Designing a minibinder against the small subunit of phosphomevalonate dehydratase

The target is the small subunit of an archaeal phosphomevalonate dehydratase, or possibly one domain of it. The site is a largely helical surface with a short piece of strand at one edge, and the binder is a 75-residue miniprotein.

Target sequence: MSKVKIKARTIVEGQVEGKALISKDPISFYGGVDPETGIVREKGHSLEGVSIANKILIFPYGKGSTVGSYVILALAKNNVAPKAIINLESEPIIIIGCILTGIPLVDRPEKNIFDIVKDDDNVKVIARKDSAYILVSRDKFREKL

Starting binder: MSKKFQEPKEAEKEMEKVAKKVVKYVTSREDLRELKQALMEIFAFYFGFDDGEEEEEILEKIMKKLEEEFDKKNQ

Predicted complex (target, then binder):
């Protein structure tokens, strides 16, 4: 069993736990994510064909049109939004969308999260007023099966 | 349509709350400019603002308050 604690900056408060979905590719919400299913549609994206619904979604930053915040709102309305978002650096598009939906959002993790977290790791996000913690746990025994 | 509020005054209150929260994460004039543009677009779309004079006055008022909050934090 591996457990890692990573300090980060809180943008939207909350406490949630779920399975990690991680991408080194930036995400374009407008045009790149289906608002009805949460499935990533951008051709060639590392998550193409994968739903972001109910995941602890980890990616470096968003890209694309400022109306991407609207897609985040639609994802929440359709119950296919991520449980939380972790960025290297969040930008206005993501921040606005998460504030309006109440999706916990943290950024600026103080450790290299892409070297630490793997898909389906259990991740707990504790985002408080002054700081946030990302708690990562993995069953090392399962990774050999 | 995703019109949450039918009354512009109700939407104004929520928009002020969002703007005040987002401005905390902006530290430069260029980032403030980008934030203002993003907020204007999403507020018009999300809150269902038409091109009426009352709606435009509300948006202008919100952006002025946003700038005032930014200016206070940069001192």
């Amino acid at each position: 069993m591996s457990k890692v604690k990573i300090k980060a900056r809180t943008i939207v408060e909350g406490q949630v736990e779920g399975k990690a979905l991680i991408s080194k590719d930036p995400i374009s919400f407008y045009g790149g994510v289906d608002p009805e299913t949460g499935i990533v549609r951008e051709k060639g994206h590392s998550l193409e064909g994968v739903s972001i619904a109910n995941k602890i979604l980890i990616f470096p930053y968003g890209k694309g049109s400022t109306v991407g915040s609207y897609v985040i709102l639609a994802l929440a309305k359709n119950n296919v939004a991520p449980k939380a978002i972790i960025n290297l650096e969040s930008e206005p598009i993501i921040i606005i969308g998460c504030i309006l939906t109440g999706i916990p959002l943290v950024d600026r993790p103080e450790k290299n999260i892409f070297d630490i977290v793997k898909d389906d790791d259990n991740v707990k996000v504790i985002a408080r007023k002054d700081s946030a913690y990302i708690l990562v746990s993995r069953d090392k025994f399962r990774e050999k099966l | 349509m995703s019109k949450k509020f039918q009354e512009p005054k109700e939407a104004e209150k929520e928009m002020e709350k969002v703007a005040k929260k987002v401005v905390k994460y902006v530290t430069s004039r260029e980032d403030l400019r980008e934030l203002k543009q993003a907020l204007m677009e999403i507020f018009a779309f999300y809150f269902g603002f038409d091109d009426g004079e009352e709606e435009e006055e509300i948006l202008e008022k919100i952006m002025k308050k946003l700038e005032e909050e930014f200016d206070k934090k940069n001192q």

In the starting model, binder helix 1 lies against target I95, I96, I99 and L100 and reaches the strand at T10 and I11. Helix 2 covers target T66, S69, Y70 and L73, and also touches I96 and L100. Every structure and binding outcome here is computed, not measured. Each variant is made from the running best, which at first is the starting binder.

1. Y25D changes a helix 1 tyrosine that hydrogen-bonds to the backbone of target T10 and I11 and packs against I11. From the prediction, it seems that this variant binds far less strongly than the running best. The model cannot place it reliably on the target. Aspartate is probably too short to reach the strand, and it puts a charge where a ring covered a hydrophobic side chain.

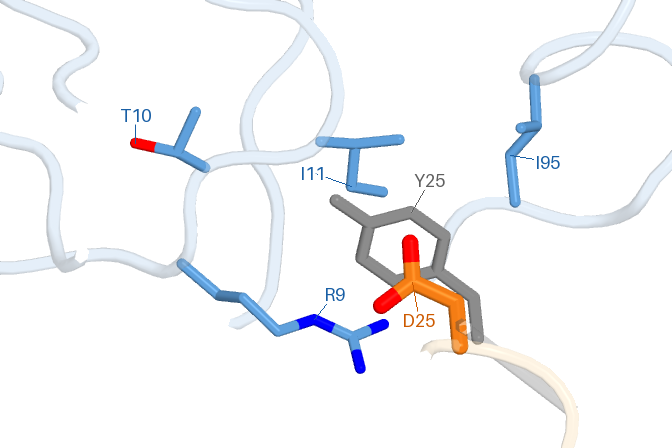
Y25D overlaid on the earlier design's pose near target R9, T10, I11 and I95, with the old side chain gray, the new one orange and target residues blue. Only one of the repeated predictions is pictured each time, with dashes for its possible hydrogen bonds; the text follows the consensus of the predictions, so the two can differ.

2. K21Q replaces a helix 1 lysine that rests on target I99. The variant is predicted to be much the same as the running best in binding, and is not kept. Glutamine still touches I99, and binder L35 picks up target P92. The contact presumably uses the side chain's methylene groups and does not need the positive charge.

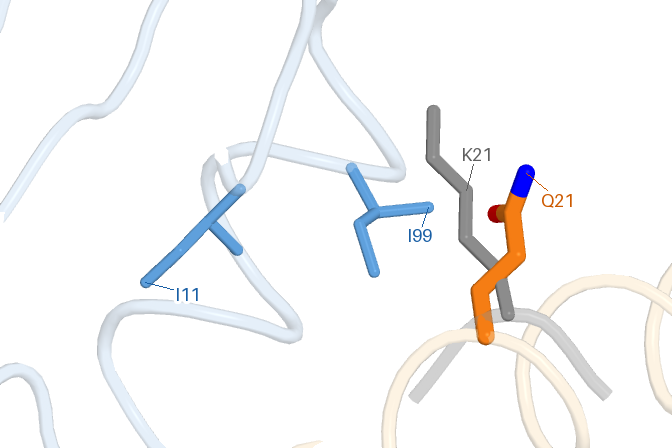
K21Q with target I11 and I99.

3. L39K and E41D come together on helix 2, where L39 packs against target I96 and E41 hydrogen-bonds to target T66. Comparing predicted binding, the advantage goes to the running best. No dependable complex emerges. Lysine may be a poor neighbor for I96, or the shorter aspartate may fall short of T66, but the pair cannot tell us which matters.

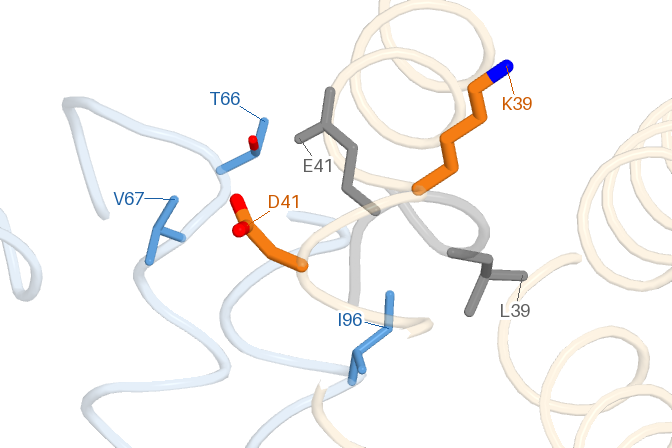
L39K and E41D with target T66, V67 and I96.

4. K21W returns to the lysine lying on target I99. If this change is made, binding is expected to be poorer. The binder's placement becomes uncertain, so there are no new contacts to trust. Since glutamine is tolerated, lost charge is an unlikely cause; more plausibly, the rigid indole does not fit where a slim, flexible chain does.

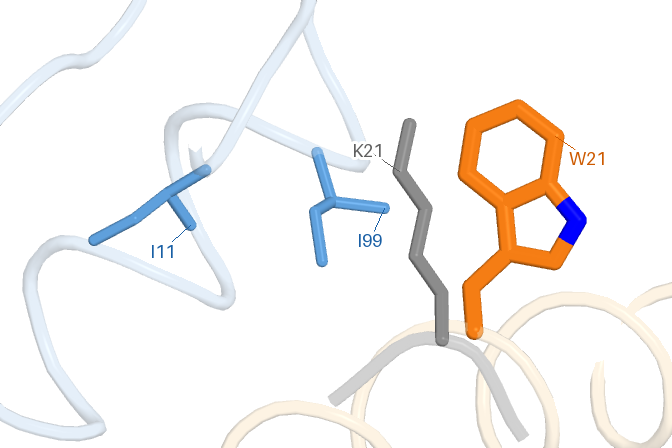
K21W with target I11 and I99.

5. V22D alters a helix 1 valine nestled among target I95, I96 and I99. It seems from the modelling that this variant binds much less strongly than the running best, and no convincing pose is found. A carboxylate among isoleucines would give up its water without gaining a polar partner, which is the likely cost.

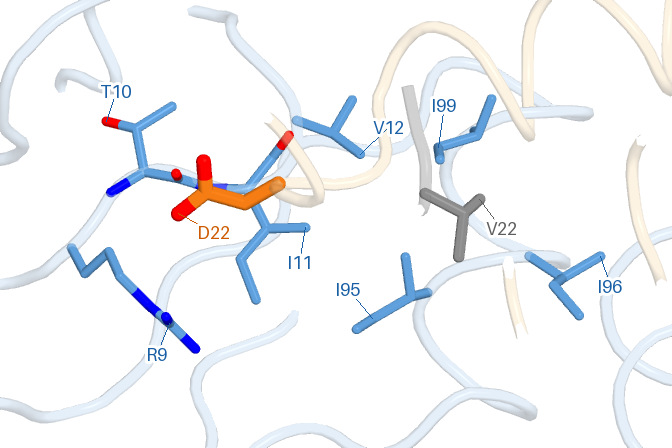
V22D overlaid on the earlier design's pose, with target I95, I96, I99 and the R9 to V12 stretch.

6. V18E acts one helical turn earlier, where valine packs against target I99 and L100. This variant is predicted to be a far weaker binder than the running best. It too has no well-defined position on the target. The same hydrophobic patch is involved, and it apparently rejects an acid here as well.

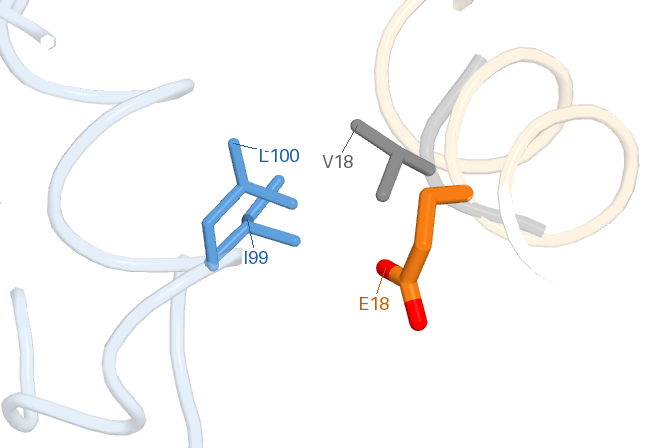
V18E with target I99 and L100.

7. Y25F removes only the hydroxyl from the tyrosine that bonds to the backbone of target T10 and I11 and leans on I11. Set against the running best for predicted binding, the variant has the advantage and is carried forward. F25 gives up the hydrogen bonds and packs against target R9, I11 and I95. On helix 2, binder D31 now meets target P92, and E34 and Q37 meet T66, while the contacts of V22 with I99 and of I42 with I96 drop away. My reading is that the ring matters more than the hydroxyl, and that without its polar anchor it settles into a better hydrophobic fit.

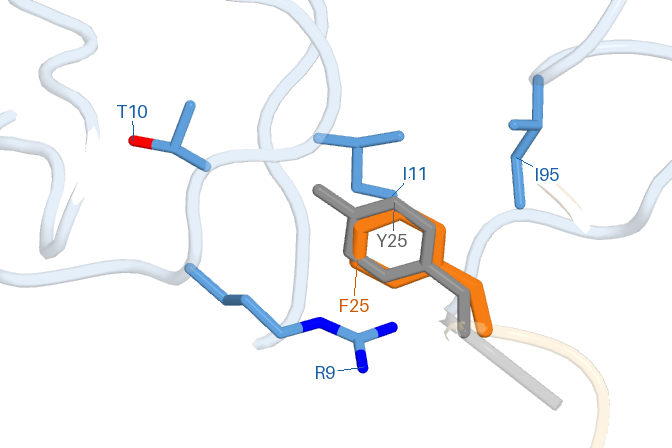
Y25F with target R9, T10, I11 and I95.

8. V22F changes the valine that now sits against target I95 and I96. With this change, computed binding is likely to be poorer. The model does not settle on a bound arrangement. Phenylalanine keeps the position nonpolar, so size or shape is the suspect: a ring may hold helix 1 away from the surface.

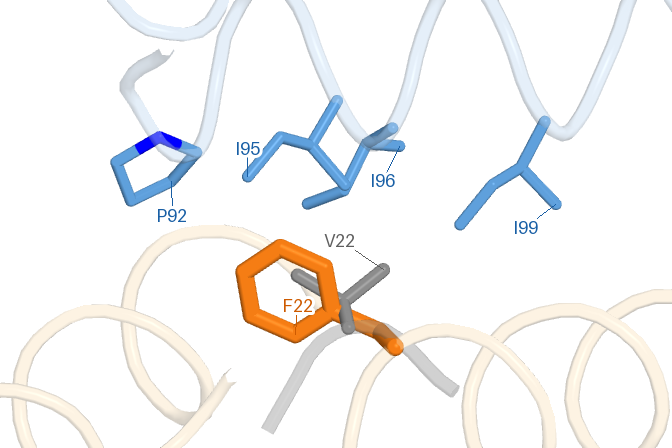
V22F with target P92, I95, I96 and I99.

9. V22L is paired with E41V. Binder V22 touches target I95 and I96, while E41 at this stage packs against target V67. It seems that the predicted binding of this variant is far weaker than that of the running best, with no trustworthy pose. Leucine could crowd position 22, as phenylalanine may, but valine at 41 also shortens that side chain and is less suited to a helix. Either or both could be responsible.

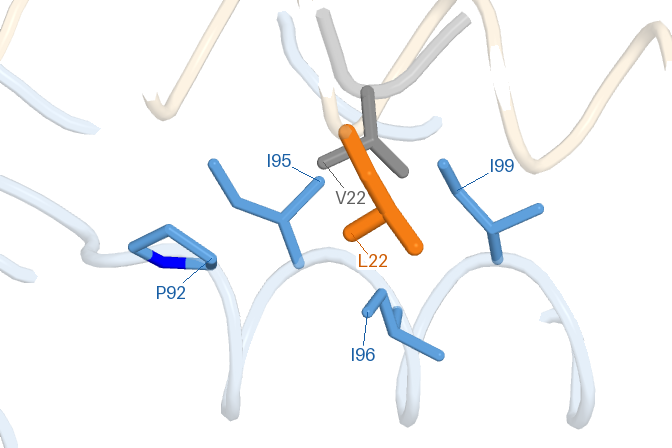
V22L overlaid on the earlier design's pose, with target P92, I95, I96 and I99.

10. Q37L and A38S change neighbors on helix 2. Q37 packs against target T66, and A38 only grazes T66, S69 and I96. The variant is modelled as essentially no different from the running best in binding, so neither change is kept. L37 stays on T66, S38 hydrogen-bonds to the T66 backbone, and binder V22 and I42 regain target I99 and I96, respectively. The new hydrogen bond may simply replace one with water.

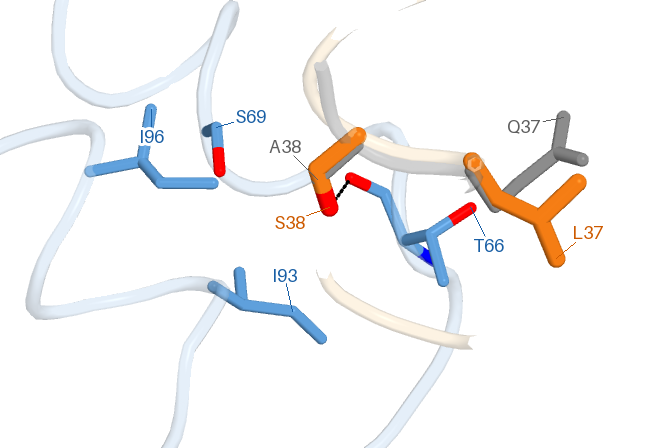
Q37L and A38S with target T66, S69, I93 and I96.

11. A38E puts a longer, charged side chain in place of the alanine that skims target T66, S69 and I96. Against the running best, predicted binding is roughly a tie, and alanine stays. E38 hydrogen-bonds to target S69 and packs against S69, I93 and I96. Binder V22 recovers I99, but E34 loses T66 and I42 loses L100, so gains and losses may cancel. An acid is probably tolerable here because it finds a polar partner.

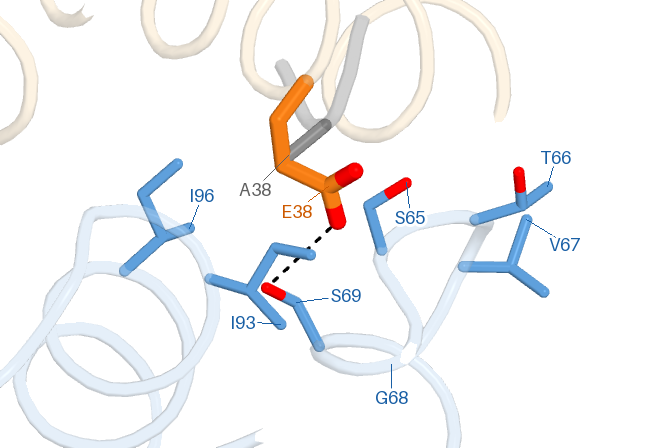
A38E with target S65 through S69, I93 and I96.

12. F25L and F45D replace a ring on each helix: F25 lies against target R9, I11 and I95, and F45 against target Y70. If both changes are made, binding is expected to be much poorer. The predicted complex is too uncertain to read. Both take away aromatic surface and one adds a charge, so this variant cannot apportion the loss.

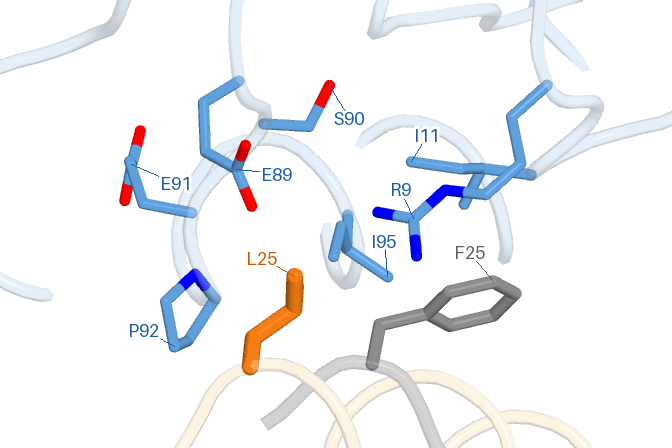
F25L with target R9, I11, E89 through P92, and I95.

13. K21R and E41K are made together, at the lysine on target I99 and the glutamate on target V67. In the prediction, it seems that this variant binds more strongly, and it becomes the running best with both changes. R21 keeps the I99 contact, and K41 makes a hydrogen bond with target Y70 that involves backbone. Binder V22 regains I99, while D31 leaves P92 and Q37 leaves T66. Arginine preserves a long, flexible chain at 21, and lysine may seat helix 2 better by Y70, but neither is tested alone.

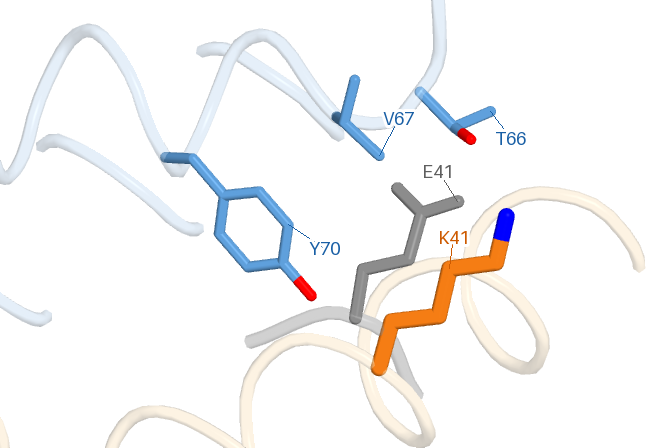
E41K with target T66, V67 and Y70.

14. A11F enlarges a helix 1 alanine that has no consistent contact with the target. The variant is predicted to be a far stronger binder than the running best, and takes its place. F11 has no consistent target contact either. Instead, binder M15 gains target L100, V18 moves from L100 to I96, and D31 returns to P92, while V22 loses I95 and L39 loses I96. The effect looks indirect, perhaps through packing within the binder that repositions helix 1. The contacts alone do not explain so large a gain.

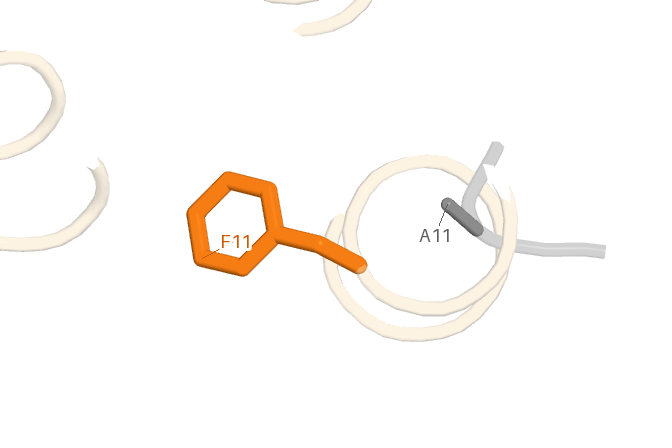
A11F, with no target residue close enough to be drawn.

15. F45W changes a helix 2 ring that now packs against target Y70, L73, A74 and K77. In a comparison of computed binding, the running best wins by a wide margin. W45 hydrogen-bonds to Y70 and packs against Y70 and L73, but no longer reaches A74 or K77. Elsewhere, binder M15 loses L100, V18 loses I96 and L35 loses P92. The larger ring likely cannot sit as snugly and disturbs both helices.

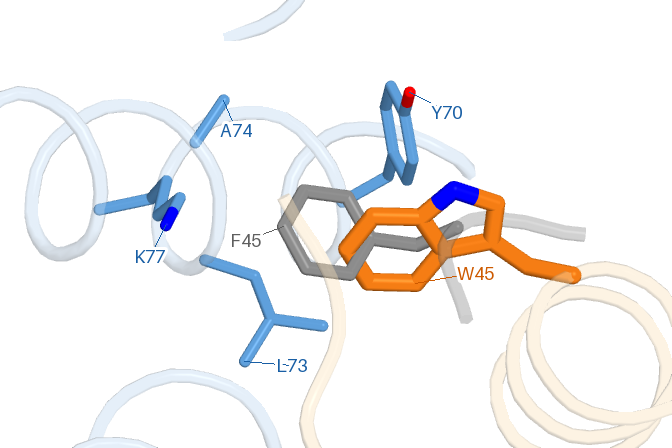
F45W with target Y70, L73, A74 and K77.

16. F25L, this time alone, replaces the ring that covers target R9, I11 and I95. If it is made, modelled binding is likely to be far poorer, and the binder lacks a reliable pose. So F25L can do heavy damage without F45D, at least in this background. Being hydrophobic is apparently not enough at 25, where a broad, flat ring may be needed to span the strand and I95.

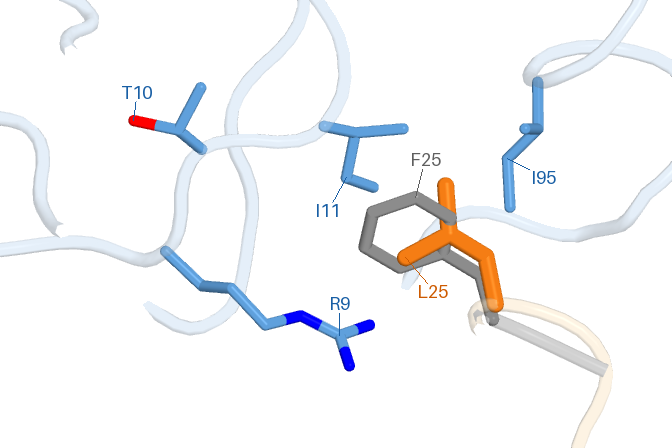
F25L overlaid on the earlier design's pose, with target R9, T10, I11 and I95.

17. F45Y adds a hydroxyl to the ring that lies against target Y70, L73, A74 and K77. It seems that this variant is predicted to bind much less strongly than the running best. Y45 retains only Y70; binder L39 regains target I96 while V18 loses it. Together with the tryptophan result, this suggests a close-fitting spot that accommodates neither extra bulk nor a polar group.

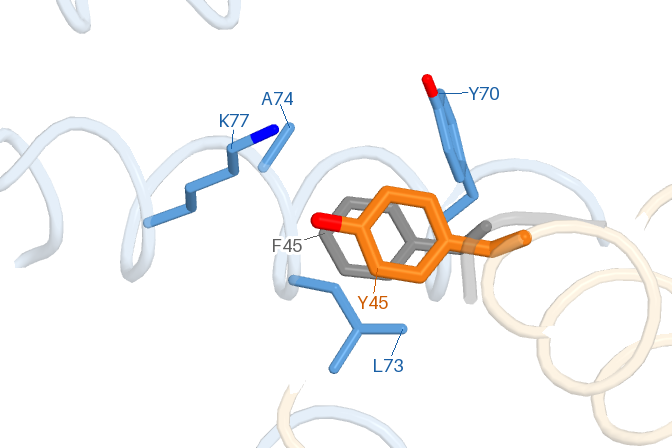
F45Y with target Y70, L73, A74 and K77.

The best design overall is variant 14, which carries A11F, K21R, Y25F and E41K. It is predicted to bind far better than the starting binder, and its modelled interface is confident.

Final binder: MSKKFQEPKEFEKEMEKVAKRVVKFVTSREDLRELKQALMKIFAFYFGFDDGEEEEEILEKIMKKLEEEFDKKNQ

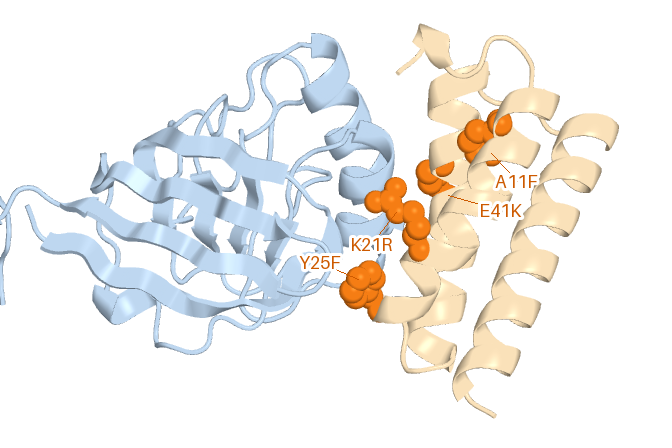
The whole final complex, with the target pale blue, the binder pale orange and the side chains that differ from the start as orange spheres.

For this target, the predictions favor a hydrophobic center with a phenylalanine on either side. Binder F25 covers target R9, I11 and I95, while F45 lies against Y70, L73, A74 and K77. Between them, binder M15, V18, V22, L35 and I42 share the patch formed by target P92, I96, I99 and L100. Valine is the preferred residue among those tried at 18 and 22.

Around that center, the predictions favor a slim, flexible side chain at 21, with R21 and K41 supported as a pair. Positions 37 and 38, near target T66, are more forgiving. Phenylalanine at 11 is strongly favored despite having no steady target contact, so positions outside the interface deserve attention too.

The models argue against acids at 18, 22 and 25, bulky rings at 21 and 22, leucine at 25, and tyrosine or tryptophan at 45. They also give little reason to trade nonpolar fit for a hydrogen bond: new bonds at 38 and 45 come with no predicted gain, while giving up those of Y25 comes with an improvement.